# Designing a minibinder against Siphonobacter cytochrome c

The target is cytochrome c from Siphonobacter.

Target sequence: MNKTLLPLLGLVAALFVGTDASAQSKTDPPAEIKALLEKNICLTCHKVNERLVGPAYTDVAKKKYKPEQIVELIYKPKPSNWPGYPPMAPMTQVPKEDAMKIAKWIVSLNAPAKKK

Starting binder sequence: GEEERREAMRRLLLMALEYVEREFPPEERRREGVRTYETYMRVFGEYFTEEAKREIDERMRRVLQ

Computed backbone of the complex, before any changes:
Amino acid sequence: MNKTLLPLLGLVAALFVGTDASAQSKTDPPAEIKALLEKNICLTCHKVNERLVGPAYTDVAKKKYKPEQIVELIYKPKPSNWPGYPPMAPMTQVPKEDAMKIAKWIVSLNAPAKKK
Amino acid sequence: GEEERREAMRRLLLMALEYVEREFPPEERRREGVRTYETYMRVFGEYFTEEAKREIDERMRRVLQ
């Protein structure tokens, strides 16, 4: 039901119609990652492909952080990276192994499928 | 369950307000505290119990001082 967006910006939609819609909506986390996100209470404030309290994970992926940078931001957030959002408190209770797995998954949301 | 999710929302907001109170300078603290409170209430306000709202409001008073 996105018809209200199309009438106002119809000319702009002609540029990249096929690229933006399908990849974002098909990025549900694998079961292991979903369990980690739930265990660590990440989905209370985040969604994969749209904003909630914090940015969508696909928007985080577009920043092109390395996994280690995302892990650091989980423990030492930088609110200035996201000026339109409330600051995220440090999530010091998240095990580092969980944070790294989540971070690698977030990074993968912006990568093309790899073959070979 | 739903009760665990409500408790997580309460804890996360209180943690965020405590972070704002302790780590931001006074001129930014009020702005960031209001942004935090308004965002959580807009997204989750109907899910907070009245007891949780009272606790959150008490913390907000400290942030706004």
């Amino acid at each position: 039901m996105n018809k209200t967006l199309l009438p106002l910006l119809g000319l702009v939609a002609a540029l990249f119609v096929g690229t933006d819609a399908s990849a974002q909506s098909k990025t549900d986390p694998p079961a292991e990652i979903k369990a980690l996100l739930e265990k660590n209470i990440c989905l209370t404030c985040h969604k994969v492909n749209e904003r909630l309290v914090g940015p969508a994970y696909t928007d985080v992926a577009k920043k092109k952080y390395k996994p280690e940078q995302i892990v650091e931001l989980i423990y030492k957030p930088k609110p200035s990276n996201w000026p339109g959002y409330p600051p995220m408190a440090p999530m010091t209770q998240v095990p580092k192994e969980d944070a790294m797995k989540i971070a690698k998954w977030i990074v993968s949301l912006n990568a093309p499928a790899k073959k070979k | 369950g739903e009760e665990e999710r409500r408790e997580a929302m309460r804890r996360l907001l209180l943690m965020a307000l405590e972070y704002v109170e302790r780590e931001f300078p006074p001129e930014e603290r009020r702005r960031e505290g209001v942004r935090t409170y308004e965002t959580y209430m807009r997204v989750f306000g109907e899910y907070f119990t009245e007891e949780a709202k009272r606790e959150i409001d008490e913390r907000m008073r400290r942030v706004l001082q």

Every structure and binding effect here is a computational prediction, and none was measured in an experiment.

## 1. Arg5Tyr

What happens when a tyrosine replaces this arginine early in the binder's first helix? Predicted binding is much weaker, and the starting design remains the running best. Arg5 has no consistent contact with the target, yet the mutant cannot be placed reliably. The contacts leave this result unexplained.

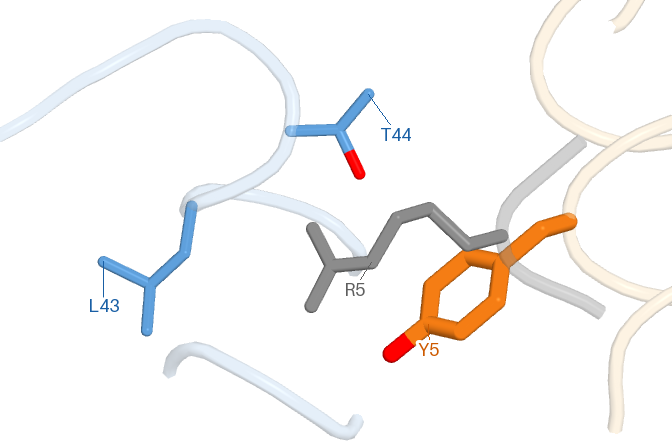
Arg5Tyr near target Leu43 and Thr44, with the old side chain in gray, the new one in orange and target residues in blue. In every panel, a dashed line is a polar contact in that particular model; some don't hold up in repeat predictions, and the text doesn't count them.

## 2. Tyr19Asp

How does aspartate fare further along helix 1? It is expected to reduce affinity sharply and is not kept. The binder's Tyr19 lies against the target loop of Pro87, Met88, Ala89 and Pro90, while the mutant has no dependable docking position. A short, charged side chain is probably a poor match for this nonpolar surface.

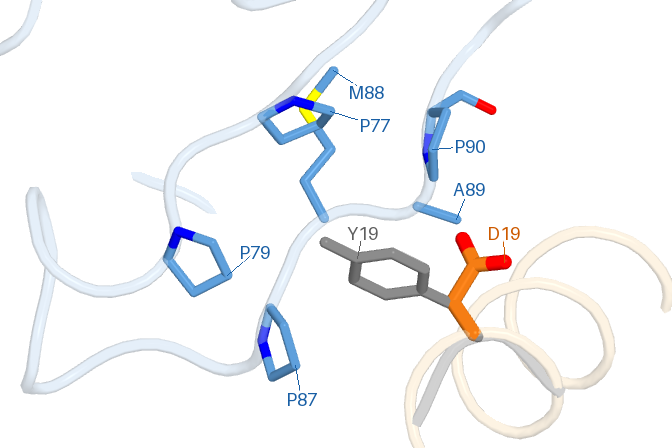
Tyr19Asp, laid onto the earlier design's pose, with target Pro77, Pro79 and Pro87 to Pro90.

## 3. Leu12Val

What does a smaller hydrophobic residue do here in helix 1? Predicted binding is about the same, so leucine stays. The binder's Leu12 rests against target Ile41, Thr44 and Met91, whereas valine only grazes Ile41 and Cys45. The site appears to tolerate looser nonpolar packing.

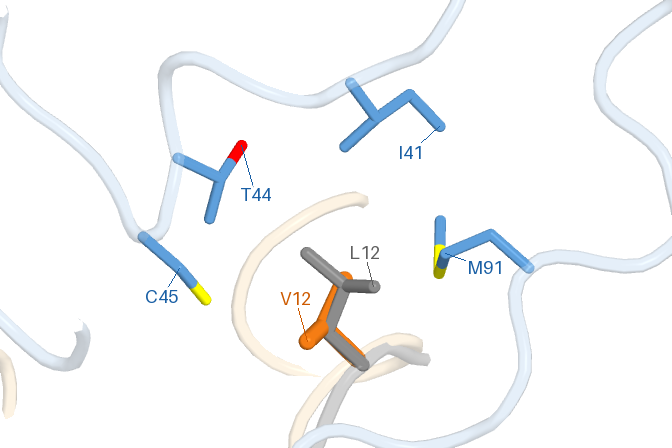
Leu12Val with target Ile41, Thr44, Cys45 and Met91.

## 4. Tyr40Ser

What if serine replaces this tyrosine in the binder's second helix? The mutant is a far poorer predicted binder and is dropped. Tyr40 covers target Cys45 and Val53, and with serine the binding arrangement becomes uncertain. Both side chains carry a hydroxyl, which suggests that the ring's reach and nonpolar surface are what matter.

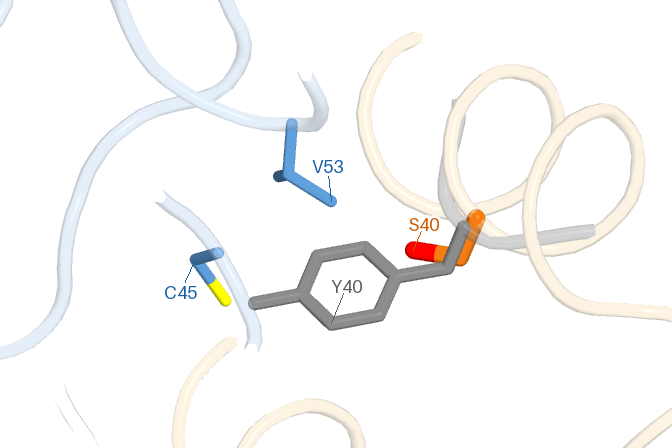
Tyr40Ser, laid onto the earlier design's pose, with target Cys45 and Val53.

## 5. Met9Arg

How does a positive charge fare at this position in helix 1? Predicted binding is stronger, and the mutant becomes the running best. The binder's Met9 sits against target Thr44, which arginine only brushes. A flexible, charged side chain may suit a partly exposed position, but the contacts themselves do not account for the gain.

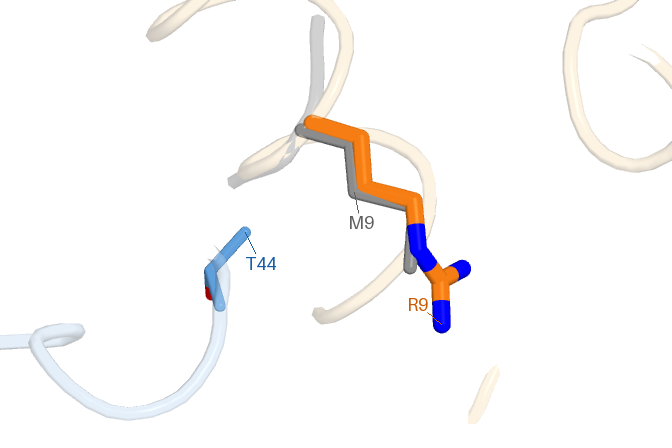
Met9Arg with target Thr44.

## 6. Glu32Trp

What does tryptophan do in place of this glutamate in helix 2? Expected affinity is essentially unchanged, and the mutation is not adopted here. Glu32 meets target Pro87, and the larger indole ring reaches Pro79 as well. Meanwhile the binder's Leu12 loses target Met91, so a local gain may be offset elsewhere.

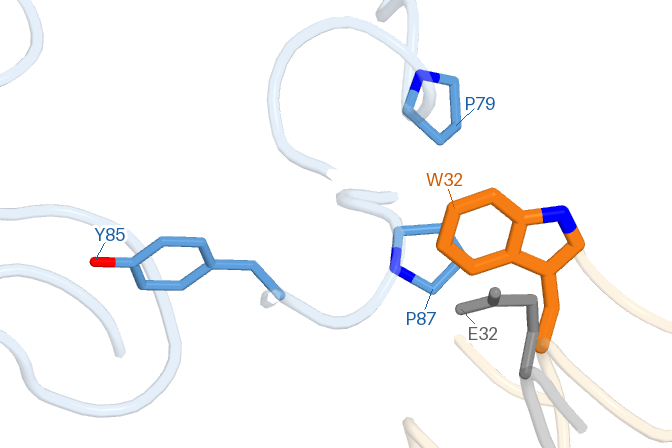
Glu32Trp with target Pro79, Tyr85 and Pro87.

## 7. Tyr19Phe

What follows from removing this tyrosine's hydroxyl? Predicted binding holds about level, and the running best keeps tyrosine. Phenylalanine preserves the contacts with target Pro87 through Pro90 and adds Pro79. Aromatic faces stack well against proline rings, so the ring probably does most of the work.

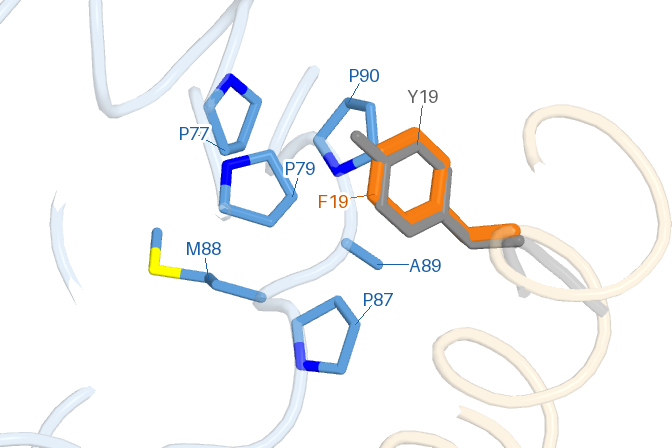
Tyr19Phe with target Pro77, Pro79 and Pro87 to Pro90.

## 8. Val43Ile

What difference does one extra carbon make in helix 2? The mutation is expected to enhance affinity and joins Met9Arg in the running best. Valine and isoleucine both nestle against target Leu52 and Val53, and the longer side chain plausibly fills this hydrophobic patch better. The gain comes even though the binder's Met15 loses a contact with target Ala89.

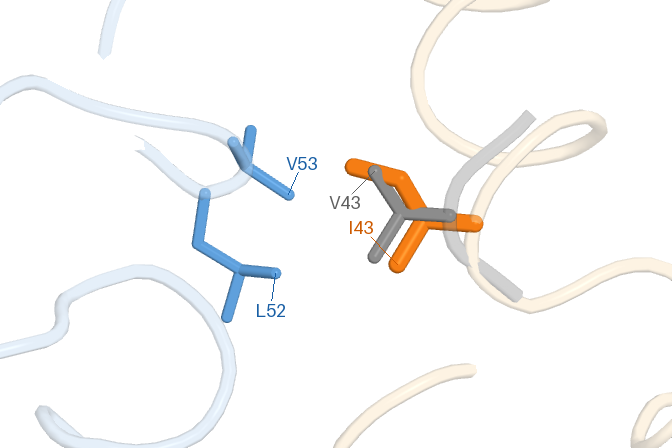
Val43Ile with target Leu52 and Val53.

## 9. Glu23Asp/Glu32Trp

What happens when a shorter acid in helix 1 accompanies the tryptophan in helix 2? The double mutant is a better predicted binder, and both mutations are carried forward. Neither glutamate nor aspartate at binder position 23 keeps a regular contact with the target. Trp32 again adds target Pro79 to Pro87, and the binder's Met15 regains target Ala89.

Can the tryptophan take the credit? Alone it made little difference, and that was before Val43Ile. Glu23Asp has no test of its own, so the gain belongs to the pair.

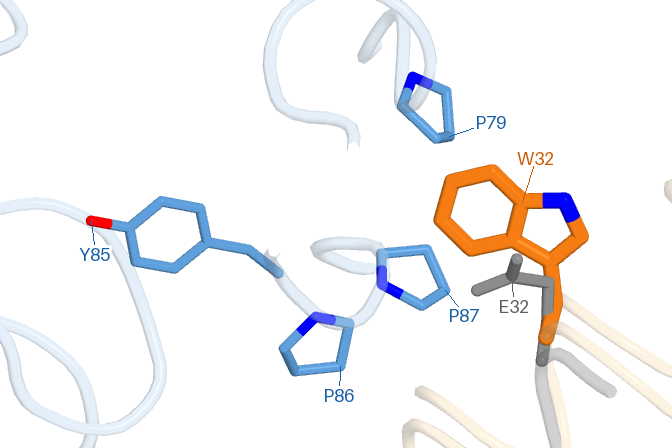
Glu32Trp with target Pro79, Tyr85, Pro86 and Pro87.

## 10. Tyr19Met

How does a flexible hydrophobic chain compare with the ring? Predicted binding is far weaker, so tyrosine stays. In the running best, Tyr19 touches target Pro79 as well as Pro87 through Pro90. Methionine keeps that stretch but misses Pro79, while the binder's Arg9 settles closer to target Thr44. Nonpolar character alone seems insufficient without a flat, rigid face.

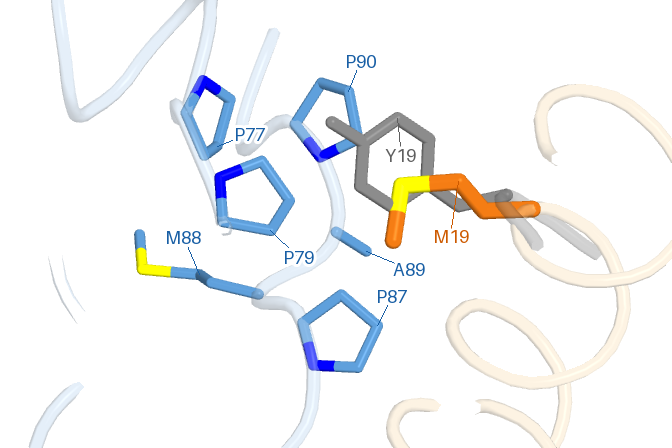
Tyr19Met with target Pro77, Pro79 and Pro87 to Pro90.

## 11. Arg35Ile

What if isoleucine replaces this arginine in helix 2? The mutant is a poorer predicted binder and is set aside. The binder's Arg35 lies along target Tyr85 and Pro86 and forms a hydrogen bond to the backbone of Pro83. Isoleucine keeps the packing, but its side chain cannot donate that bond, which is the likely cost.

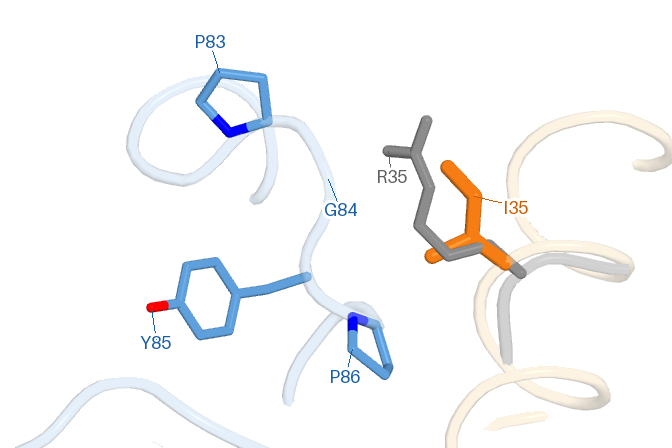
Arg35Ile with target Pro83, Gly84, Tyr85 and Pro86.

## 12. Tyr40Val

How does a small, branched residue fare at this helix 2 position? It is expected to reduce affinity greatly and is not retained. Valine still meets target Val53 but falls short of Cys45, which tyrosine reaches. The binder's Leu12 also loses target Cys45, and its Phe44 loses target Thr44. As with serine, a short side chain apparently leaves the site underfilled.

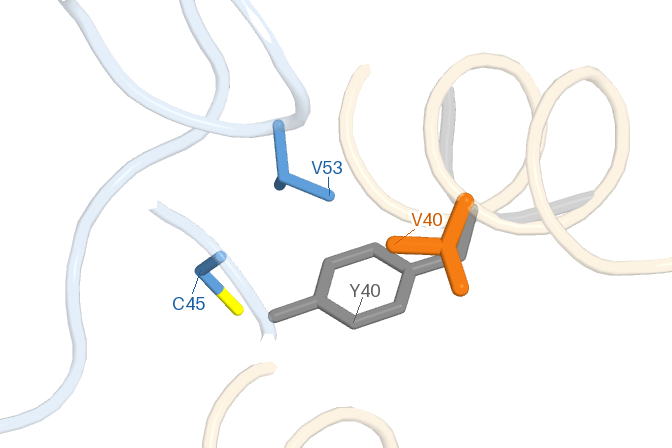
Tyr40Val with target Cys45 and Val53.

## 13. Tyr19Gln

What about a neutral, polar side chain at this helix 1 position? Predicted binding is again much weaker, and the running best stands. Glutamine holds target Ala89 and Pro90 but gives up Pro79, Pro87 and Met88. The binder's Leu12 also loses target Cys45 and Met91, and its Met15 loses Ala89. The ring may therefore help seat much of the helix.

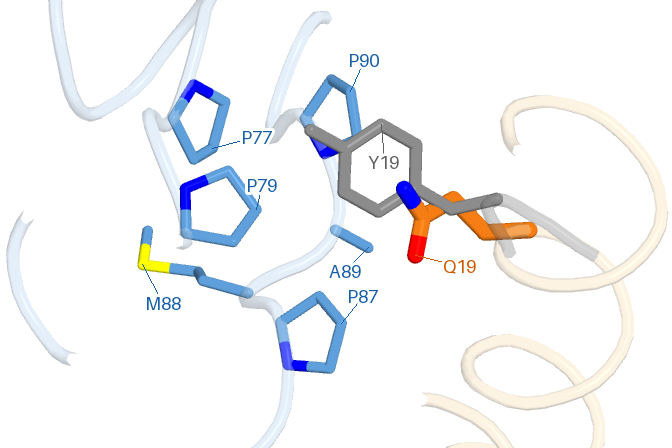
Tyr19Gln with target Pro77, Pro79 and Pro87 to Pro90.

## 14. Tyr19Leu/Val20Phe

What happens if the aromatic ring moves one position along helix 1? The double mutant is a much poorer predicted binder, and neither mutation is kept. Beforehand, the binder's Tyr19 spans target Pro79 and Pro87 through Pro90, while Val20 just skims Pro87. Afterward, no trustworthy placement emerges. Losing the ring at 19 fits the earlier results, but crowding by Phe20 could also contribute.

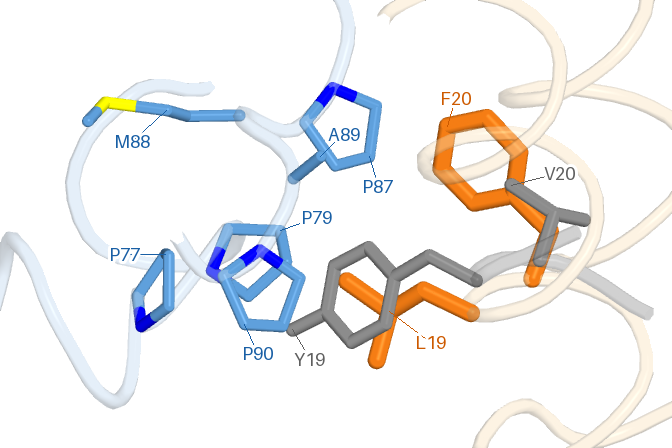
Tyr19Leu/Val20Phe with target Pro77, Pro79 and Pro87 to Pro90.

## 15. Arg9His

How does histidine compare with the arginine introduced in helix 1? Predicted binding is far weaker, so arginine remains. Histidine presses on target Thr44, which arginine touches only lightly, but the binder's Leu12 loses target Ile41, Cys45 and Met91. A stiff ring here may shift the helix, trading broader packing for a closer local contact.

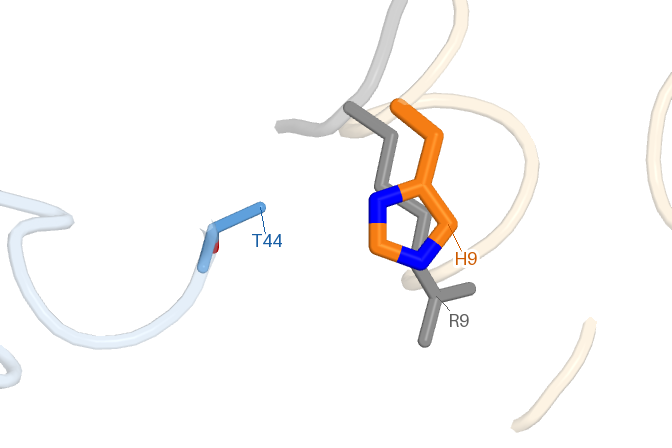
Arg9His with target Thr44.

## 16. Thr36Phe

What does a bulky ring do in the middle of helix 2? The mutation is expected to reduce affinity substantially and is discarded. Thr36 touches target Pro86, and phenylalanine extends to Val53 and Pro87 too. The binder's Arg9 draws closer to target Thr44, but its Leu12, Met15 and Arg35 lose target Cys45, Ala89 and Tyr85, respectively. The ring probably acts as a wedge in a space suited to something small.

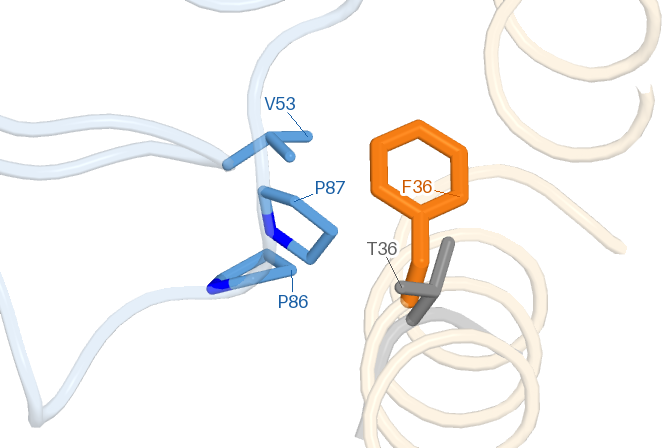
Thr36Phe with target Val53, Pro86 and Pro87.

## 17. Arg9Tyr/Tyr40Asp

What comes of adding a tyrosine to helix 1 while replacing one in helix 2 with an acid? Predicted binding is much weaker, and the pair is not adopted. Tyr9 leans on target Thr44 more than arginine does, while Asp40 loses target Cys45 and scarcely reaches Val53. The binder's Leu12 loses target Cys45 and Met91. Each mutation resembles an earlier unfavorable one at its position, so their effects cannot be separated.

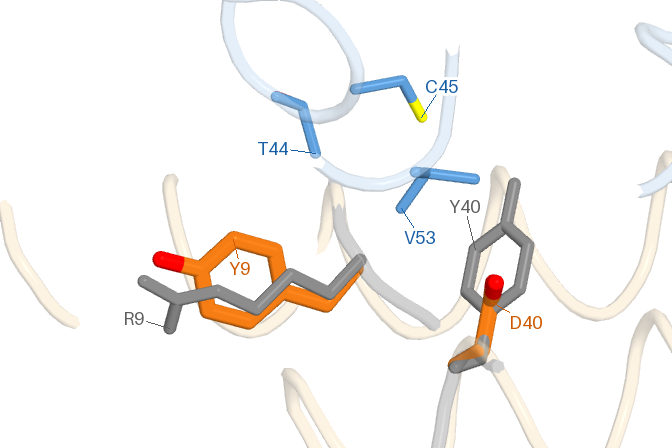
Arg9Tyr/Tyr40Asp with target Thr44, Cys45 and Val53.

## 18. Ala8Met

What if methionine replaces this alanine in helix 1? The mutant is a far poorer predicted binder, and alanine stays. Ala8 makes glancing contact with target Ile41 and Thr44. Methionine engages Ile41 more fully but leaves Thr44, and the binder's Leu12 loses target Cys45. The added bulk may prevent the helix from sitting close.

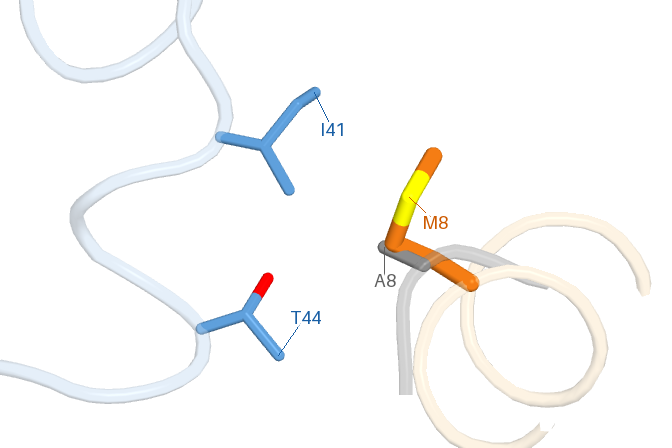
Ala8Met with target Ile41 and Thr44.

## The overall best design

The best design is mutant 9, which carries Met9Arg/Glu23Asp/Glu32Trp/Val43Ile. Its predicted binding is much stronger than that of the starting design, and its interface is modelled with confidence.

Final binder sequence: GEEERREARRRLLLMALEYVERDFPPEERRRWGVRTYETYMRIFGEYFTEEAKREIDERMRRVLQ

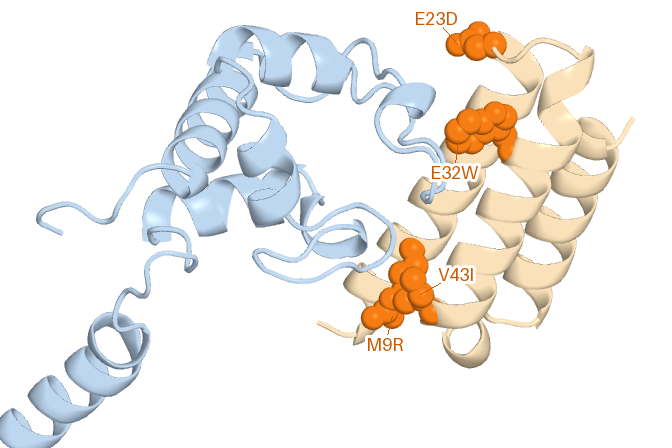
The whole final complex, with the target in pale blue, the binder in pale orange and side chains that differ from the start as orange spheres.

## What does this target want from a binder?

The predictions favor nonpolar packing over two neighboring regions. On the target's proline-rich stretch, they favor an aromatic ring at binder position 19, either tyrosine or phenylalanine. The binder's Phe24 and Trp32 also cover target Pro79 and Pro87, although the tryptophan has no demonstrated benefit alone. Position 35 is best served by arginine, which can hydrogen-bond to the target's Pro83 backbone.

Around target Cys45, Leu52 and Val53, the predictions favor a large ring at binder position 40 and isoleucine over valine at 43. The binder's Thr39 and Phe44 add contacts with target Val53 but were not varied. Nearby, binder position 12 accepts leucine or valine beside target Ile41, and position 9 does best with arginine.

The predictions argue against nonaromatic residues at binder position 19, short side chains at 40, added bulk at 8 or 36, and rings at 5 or 9. They favor side chains that fit without displacing their neighbors, since several mutants make closer local contacts yet have much weaker predicted binding.